Side-chain substitutions in a minibinder against RNA 2',3'-cyclic phosphodiesterase

The binder covered a surface of strands and adjoining loops on RNA 2',3'-cyclic phosphodiesterase from a Bacillota bacterium, where arginines and histidines lay among aromatic and aliphatic side chains. All structures and effects on binding were computed, and none was measured.

Target sequence: MRLFFALPLPSHVQAELATCQKIWSKTVTNVKWVKEENIHLTLKFLGEVSANQLKQVAAAARPALAGYHPFTIRVNRAGVFPHLQRAHILWVGLEDHNNMLTKLQRDLEKHLASLGFPYDTRSFTPHLTLGRLRQPTRIKLPVLPVDNLVIPVSNVVLYESILNPQGPVYRQLLRIELQ

Starting binder, 74 residues: MTDAERLDRLIDEYDRRGYLAPSSAELRRLRRGGGDRSLARTADLLYQVINDFSADDEGYEAKNALWDLVERLR

Predicted structure:
């Protein structure tokens, strides 16, 4: 199973981001836009995980999250990876007050590293991917059309990514509520 | 290093990370088919698999290397 941990988004947040995608599509071409229902904030990609490891993954994630209470993050900018001259990914960035999301992500990384999932030493850049360019392209950064879009962080979900001809389908395997 | 060797290294890297499942078997079958057409098809499929996938949005160095290979093989 191809698994990842992510923050799910409320449907009203996904709808506002889909409106952002529509606006951006008028000026950025050759983009595979993320389906509205698939928009999420990835915390950790695990890759291929066997059914035997699934219980261990869950057992590692629960204590990593146990010290966290619900909080909020806010969409604050447009961005690309890696840069505008050769963009692969269009995204919106997030204000992470007191680094709460970053701390949560790093604790999750640490607990999963004890099971042999490599710790990613790169800086964590919280973001919501809105589109992937079908090939690397020079673009101008589009204007962020949303104002004060606040996202509640109340749970973390373990997803299975199922590849279909019509794009990926995400299946929830585990939901861990913050308390 | 040849284009074939570069492609094989990229496949191994992404496969080790678990990024290619379920496409790993198809990619390796296409690669073993031989010839320049097989190499080009394999590189194109690999780029599609890794670019359609949210797992490593920040892994752009490997994506750039792969795209340079795709361009050269077209």
């Amino acid at each position: 199973m191809r698994l990842f941990f992510a923050l799910p988004l409320p449907s009203h947040v996904q709808a506002e981001l889909a409106t952002c995608q529509k606006i951006w599509s008028k000026t950025v071409t050759n983009v595979k836009w993320v389906k509205e229902e698939n928009i999420h904030l990835t915390l950790k990609f695990l890759g291929e995980v066997s059914a035997n490891q699934l219980k261990q993954v869950a057992a590692a994630a629960r204590p990593a999250l146990a010290g966290y209470h619900p909080f909020t993050i806010r969409v604050n900018r447009a961005g690309v990876f890696p840069h505008l001259q050769r963009a692969h990914i269009l995204w919106v960035g997030l204000e992470d007050h007191n680094n709460m999301l970053t701390k949560l992500q790093r604790d999750l990384e640490k607990h999963l590293a004890s099971l042999g999932f490599p710790y990613d030493t790169r800086s964590f850049t919280p973001h919501l991917t809105l589109g992937r360019l079908r090939q690397p392209t020079r673009i101008k950064l589009p204007v962020l059309p949303v104002d004060n879009l606040v996202i509640p962080v109340s749970n973390v979900v373990l997803y299975e990514s199922i590849l279909n001809p019509q794009g990926p389908v995400y299946r929830q395997l585990l939901r861990i509520e913050l308390q | 290093m040849t284009d074939a060797e570069r492609l094989d290294r990229l496949i191994d890297e992404y496969d080790r990370r678990g990024y290619l499942a379920p496409s790993s078997a198809e990619l390796r079958r296409l690669r073993r088919g031989g010839g320049d057409r097989s190499l080009a098809r394999t590189a194109d499929l690999l780029y599609q698999v890794i670019n359609d996938f949210s797992a490593d949005d920040e892994g752009y160095e490997a994506k750039n290397a792969l795209w340079d290979l795709v361009e050269r093989l077209r």

Each variant was built on and compared with the reference, meaning the best design so far. Substitutions always refer to the binder.

The variant p.Phe53Glu/p.Tyr60Ile was predicted to bind more tightly and became the reference. In helix 3, Phe53 had packed against target Arg2, Phe45 and Ser161, whereas Glu53 made a backbone hydrogen bond to Arg2 and touched Leu163. In helix 4, Tyr60 had rested on target Pro82, while Ile60 reached Phe81, His88 and Ile89. An acid near arginine and a compact hydrophobe in a largely nonpolar patch both made chemical sense, but their contributions could not be separated.

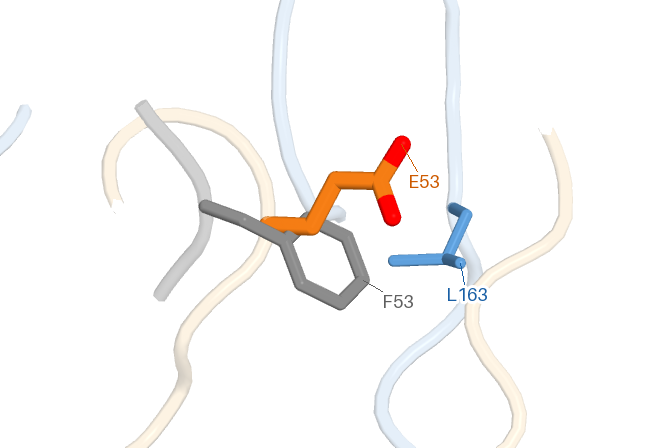
p.Phe53Glu near target Leu163, with the old binder laid onto the new pose, the old side chain gray, the new one orange and target residues blue. Only one of the repeated predictions is pictured each time, with dashes for its possible hydrogen bonds; the discussion ignores those that don't recur across predictions.

With p.Glu58Gly, the modelled interface improved, and the substitution was kept. Loop residue Glu58 had only grazed target Phe45, and glycine made no lasting contact. Binder Asn64 gained a hydrogen bond to target Arg86, perhaps because a more flexible loop let helix 4 settle.

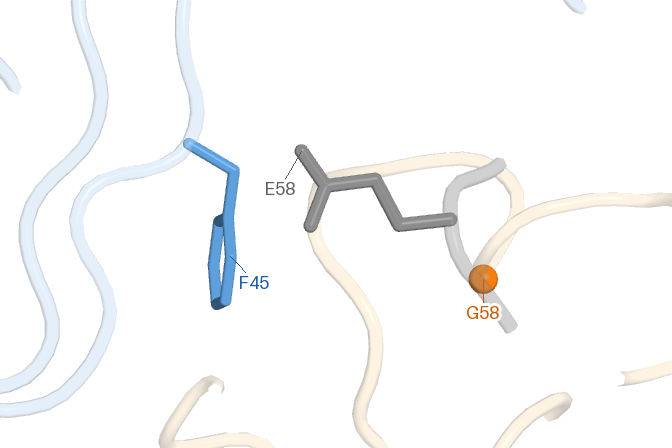
p.Glu58Gly beside target Phe45.

The pair p.Glu53Asp/p.Ser54Asn was disfavored by the calculation and dropped. The shorter Asp53 formed a salt bridge with target Arg2 but left Leu163. Loop residue Ser54 had made only glancing contacts, while Asn54 packed against target Val34 and hydrogen-bonded to Arg132. Binder Tyr19 lost target Phe45 and Ala55 lost its bond to target His40, so the rearrangement may have cost more than it gained.

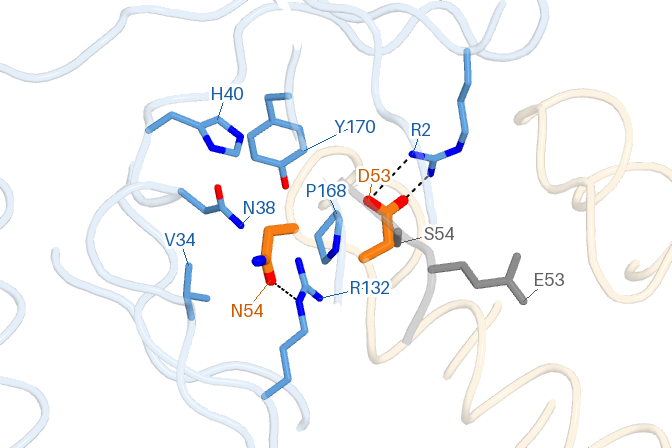
p.Glu53Asp/p.Ser54Asn among target residues including Arg2, Val34 and Arg132, with the old binder laid onto the new pose.

For p.Asp56Glu/p.Glu71Arg, binding was predicted to weaken greatly, and no reliable complex emerged. Loop residue Asp56 had packed against target Phe45 and made a backbone hydrogen bond to Arg132, while Glu71 in helix 4 had paired with target Arg86. Either crowding by the longer acid or repulsion between arginines could have been responsible.

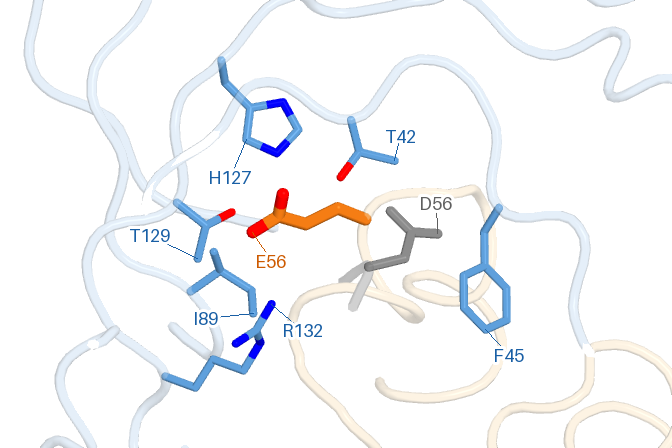
p.Asp56Glu near target Thr42, Phe45 and Arg132, with the variant laid onto the earlier pose.

The combination p.Pro22Arg/p.Val49Arg was predicted to be advantageous and became the reference. Loop residue Pro22 had packed against target Leu163, which Arg22 merely brushed, and position 49 in helix 3 had no stable target contact before or after. Elsewhere, binder Asp57 traded contacts with target Ile89 and His127 for a salt bridge to Arg122, and binder Asn64 engaged target Arg86 and His88 more fully. Any benefit was therefore probably indirect.

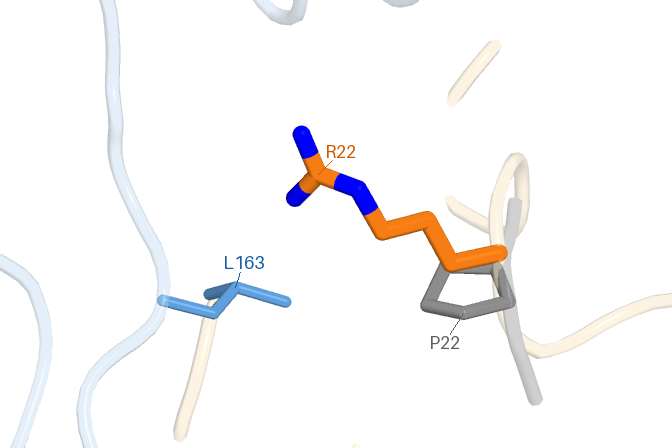
p.Pro22Arg beside target Leu163.

The calculation strongly disfavored p.Asp52Trp/p.Trp67Tyr, for which the binder could not be placed with confidence. Asp52 in helix 3 had formed a salt bridge with target Lys32, something tryptophan cannot do. Trp67 in helix 4 had spread across target Arg86, His88, Gln135 and Pro136, a patch that a smaller ring might cover less well.

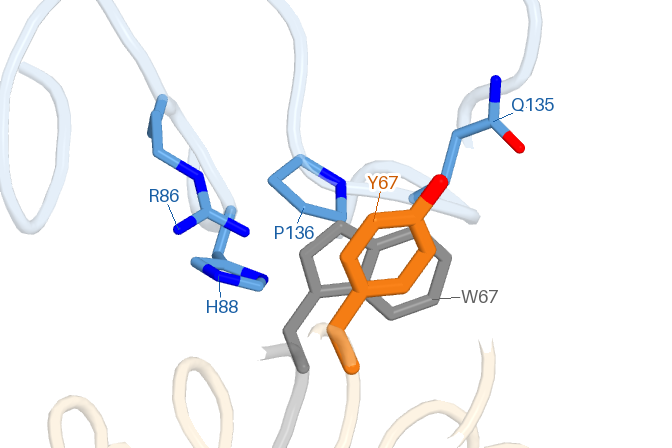
p.Trp67Tyr with target Arg86, His88, Gln135 and Pro136.

The variant p.Glu53Trp/p.Lys63Glu was predicted to be severely damaging and yielded no dependable binding mode. Glu53 in the reference had both a salt bridge and a backbone hydrogen bond to target Arg2. Lys63 in helix 4 had sat near the like-charged target Arg132, so an acid there looked reasonable, but any benefit may have been masked by losing the acid at 53.

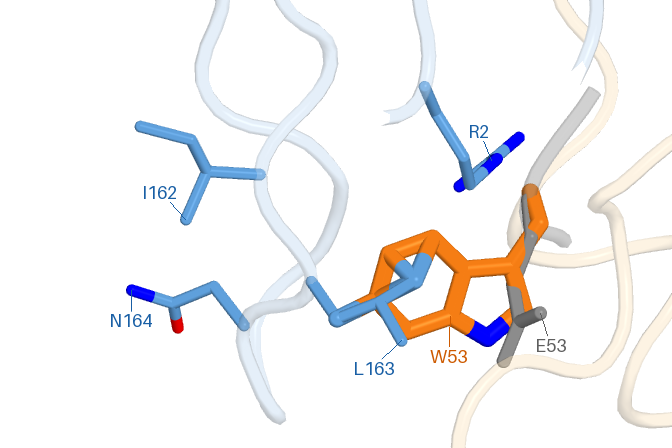
p.Glu53Trp near target Arg2 and Leu163.

With p.Lys63Tyr/p.Asn64Glu, the modelled interface deteriorated sharply. Tyr63 removed the charge near target Arg132 and packed against His88 and Ile89. Asn64 in helix 4 had hydrogen-bonded to target Arg86 and His88, while Glu64 formed a salt bridge with the former, kept a bond to the latter and touched Pro82. These contacts looked suitable, but binder Glu53 and Asp57 lost their salt bridges to target Arg2 and Arg122, suggesting a cost elsewhere.

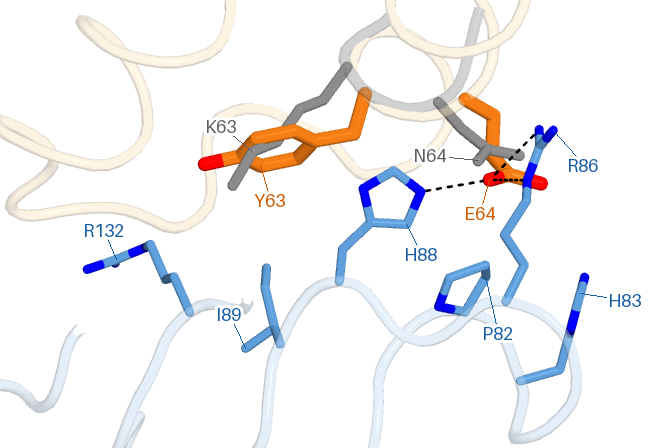
p.Lys63Tyr/p.Asn64Glu among target residues including Arg86, His88, Ile89 and Arg132.

Much weaker binding was predicted for p.Tyr19Leu/p.Lys63Met. Leu19 packed against target Phe45 as the loop tyrosine had, and Met63 shed the positive charge but scarcely reached target His88. The bridges to target Arg2 and Arg122 again disappeared. Relieving an apparent repulsion had not been enough, although neither substitution could be blamed alone.

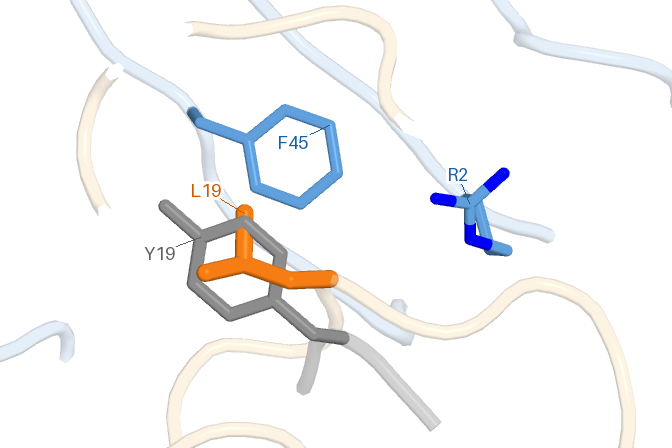
p.Tyr19Leu near target Arg2 and Phe45.

The pair p.Asn64His/p.Trp67Leu was heavily disfavored by the calculation, leaving the binder's position uncertain. Both original helix 4 residues had gripped target Arg86 and His88. Histidine may not have reproduced the amide's hydrogen bonds, and leucine offered far less surface than tryptophan.

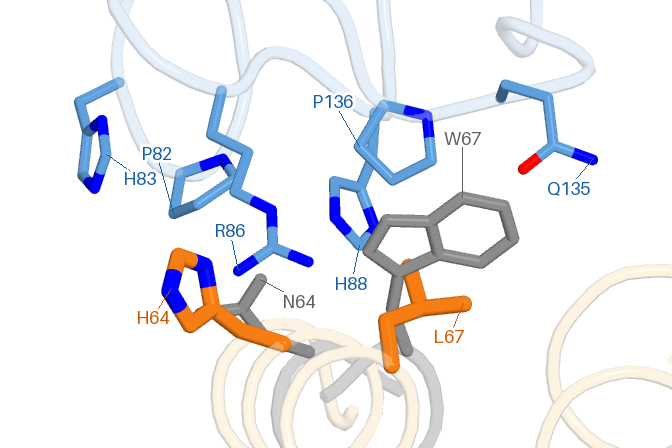
p.Asn64His/p.Trp67Leu near target residues including Arg86, His88, Gln135 and Pro136.

The variant p.Trp67Asp/p.Arg74Lys was predicted to bind far more weakly. Asp67 formed a salt bridge with target Arg86 but gave up the tryptophan's broad packing. At the binder's C-terminus, Arg74 had skimmed target Gln135, whereas Lys74 approached the like-charged Arg86. The new ion pair apparently could not offset these changes.

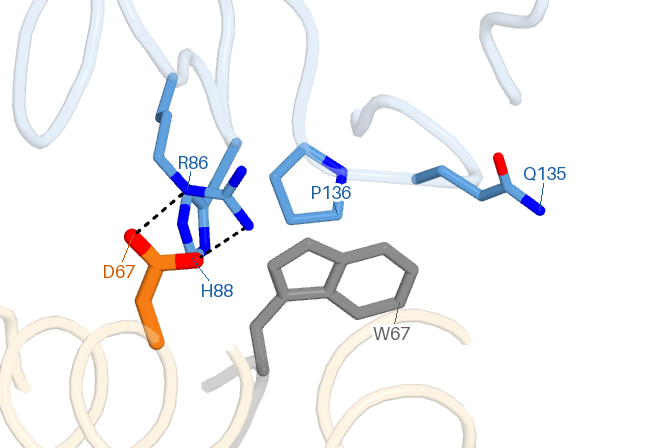
p.Trp67Asp with target Arg86, His88, Gln135 and Pro136.

The combination p.Asp68Thr/p.Arg74Gln was predicted to be tolerated, with no clear gain, so the reference stood. Asp68 in helix 4 had paired with target Arg86, and neither new residue held a target contact. That bridge and the light touch of Arg74 seemed dispensable, perhaps because binder Glu71 could also pair with target Arg86.

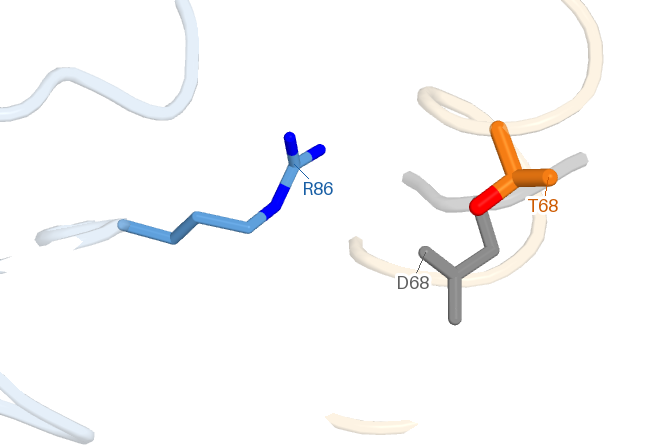
p.Asp68Thr beside target Arg86.

For p.Asn51Glu/p.Trp67Leu, the modelled interface deteriorated greatly. Asn51 in helix 3 had packed against target Arg132 and hydrogen-bonded to the backbone of Leu133, while Glu51 only brushed His88 and Arg132. Unlike an amide, a carboxylate cannot donate a hydrogen bond, which may have mattered here. Leu67 still contacted target Arg86 and His88 but no longer covered Gln135 or Pro136.

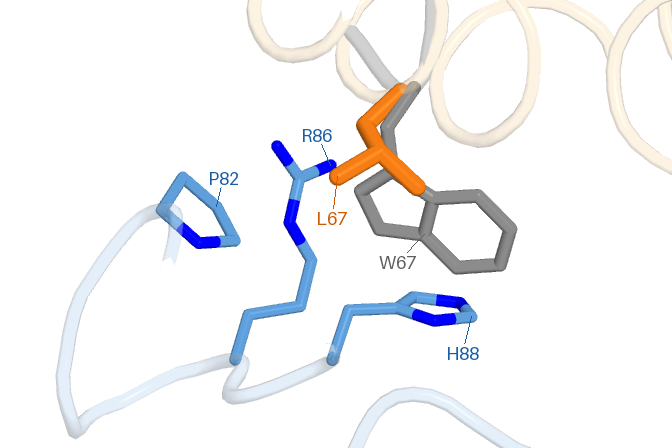
p.Trp67Leu near target Pro82, Arg86 and His88, with the old binder laid onto the new pose.

The variant p.Glu53Phe/p.Asp57Tyr was predicted to be highly damaging, and no trustworthy complex was obtained. It removed the acids paired with target Arg2 and Arg122. Phe53 had been compatible with the starting complex, so the cause may have been tyrosine at loop position 57 or the loss of both charges together.

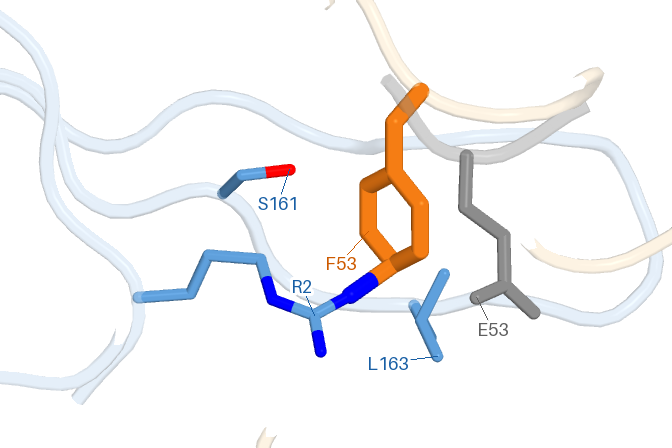
p.Glu53Phe near target Arg2, Ser161 and Leu163.

The substitution p.Thr42Val was predicted to be neutral and was not kept. This position in the binder's helix 3 had no persistent target contact with either of these similarly sized side chains.

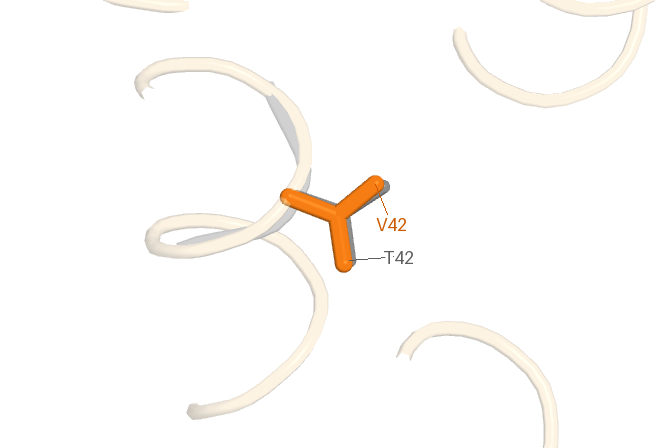
p.Thr42Val, with no target residue close enough to be drawn.

The substitution p.Leu27Tyr was predicted to weaken binding and was discarded. Neither residue at this helix 2 position held a target contact, yet the bridges to target Arg2 and Arg122 were lost, along with the backbone bond from binder Asp56 to target Arg132. The larger ring may have disturbed the binder's own packing.

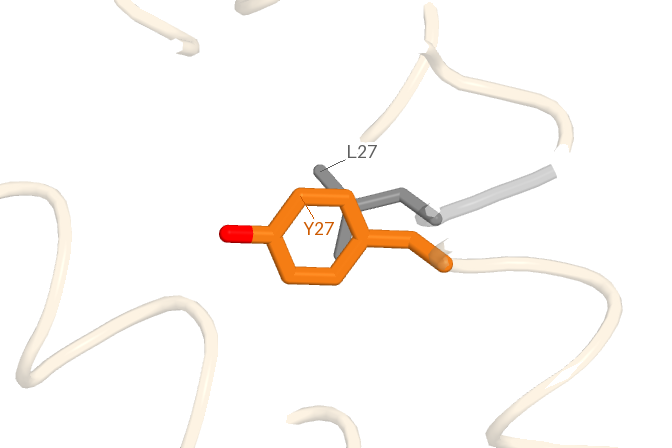
p.Leu27Tyr, with no target residue near enough to be shown.

The best design overall was p.Pro22Arg/p.Val49Arg/p.Phe53Glu/p.Glu58Gly/p.Tyr60Ile. It had a confidently modelled interface and was predicted to bind far more tightly than the starting binder.

Its sequence: MTDAERLDRLIDEYDRRGYLARSSAELRRLRRGGGDRSLARTADLLYQRINDESADDGGIEAKNALWDLVERLR

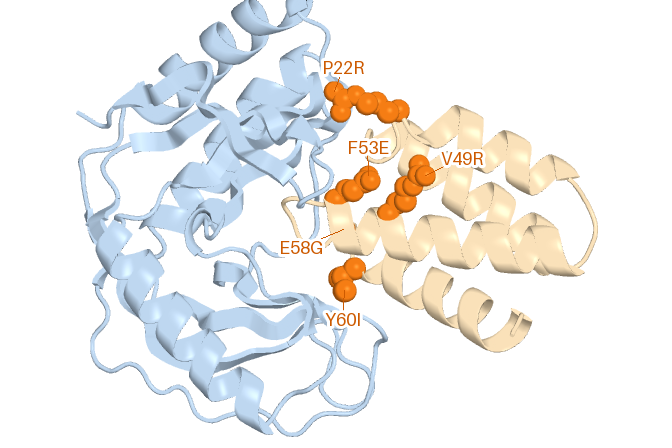
The final complex, with the target pale blue, the binder pale orange and side chains that differ from the start as orange spheres.

The predictions favored a binder that met this target's positive charges with well-placed acids: Asp52 at target Lys32, Glu53 at Arg2, Asp57 at Arg122 and Glu71 at Arg86. They favored amides at binder positions 51 and 64 for hydrogen bonding, a compact hydrophobe at 60 against target Phe81, Pro82 and His88, and tryptophan at 67 across target Arg86, His88, Gln135 and Pro136. Binder Tyr47 rested on target His88 and Tyr19 on Phe45, while the binder's small Ser54, Ala55 and Asp56 made backbone hydrogen bonds, with glycine favored nearby at 58. Binder positions 42, 68 and 74 appeared permissive.

The calculations argued against shrinking binder Trp67, replacing the acids at 52, 53 and 57 with aromatics, altering Lys63 merely to relieve its charge, and putting tyrosine at 27. Except for the last, these warnings came from paired substitutions, so the blame assigned to any one position remained an inference.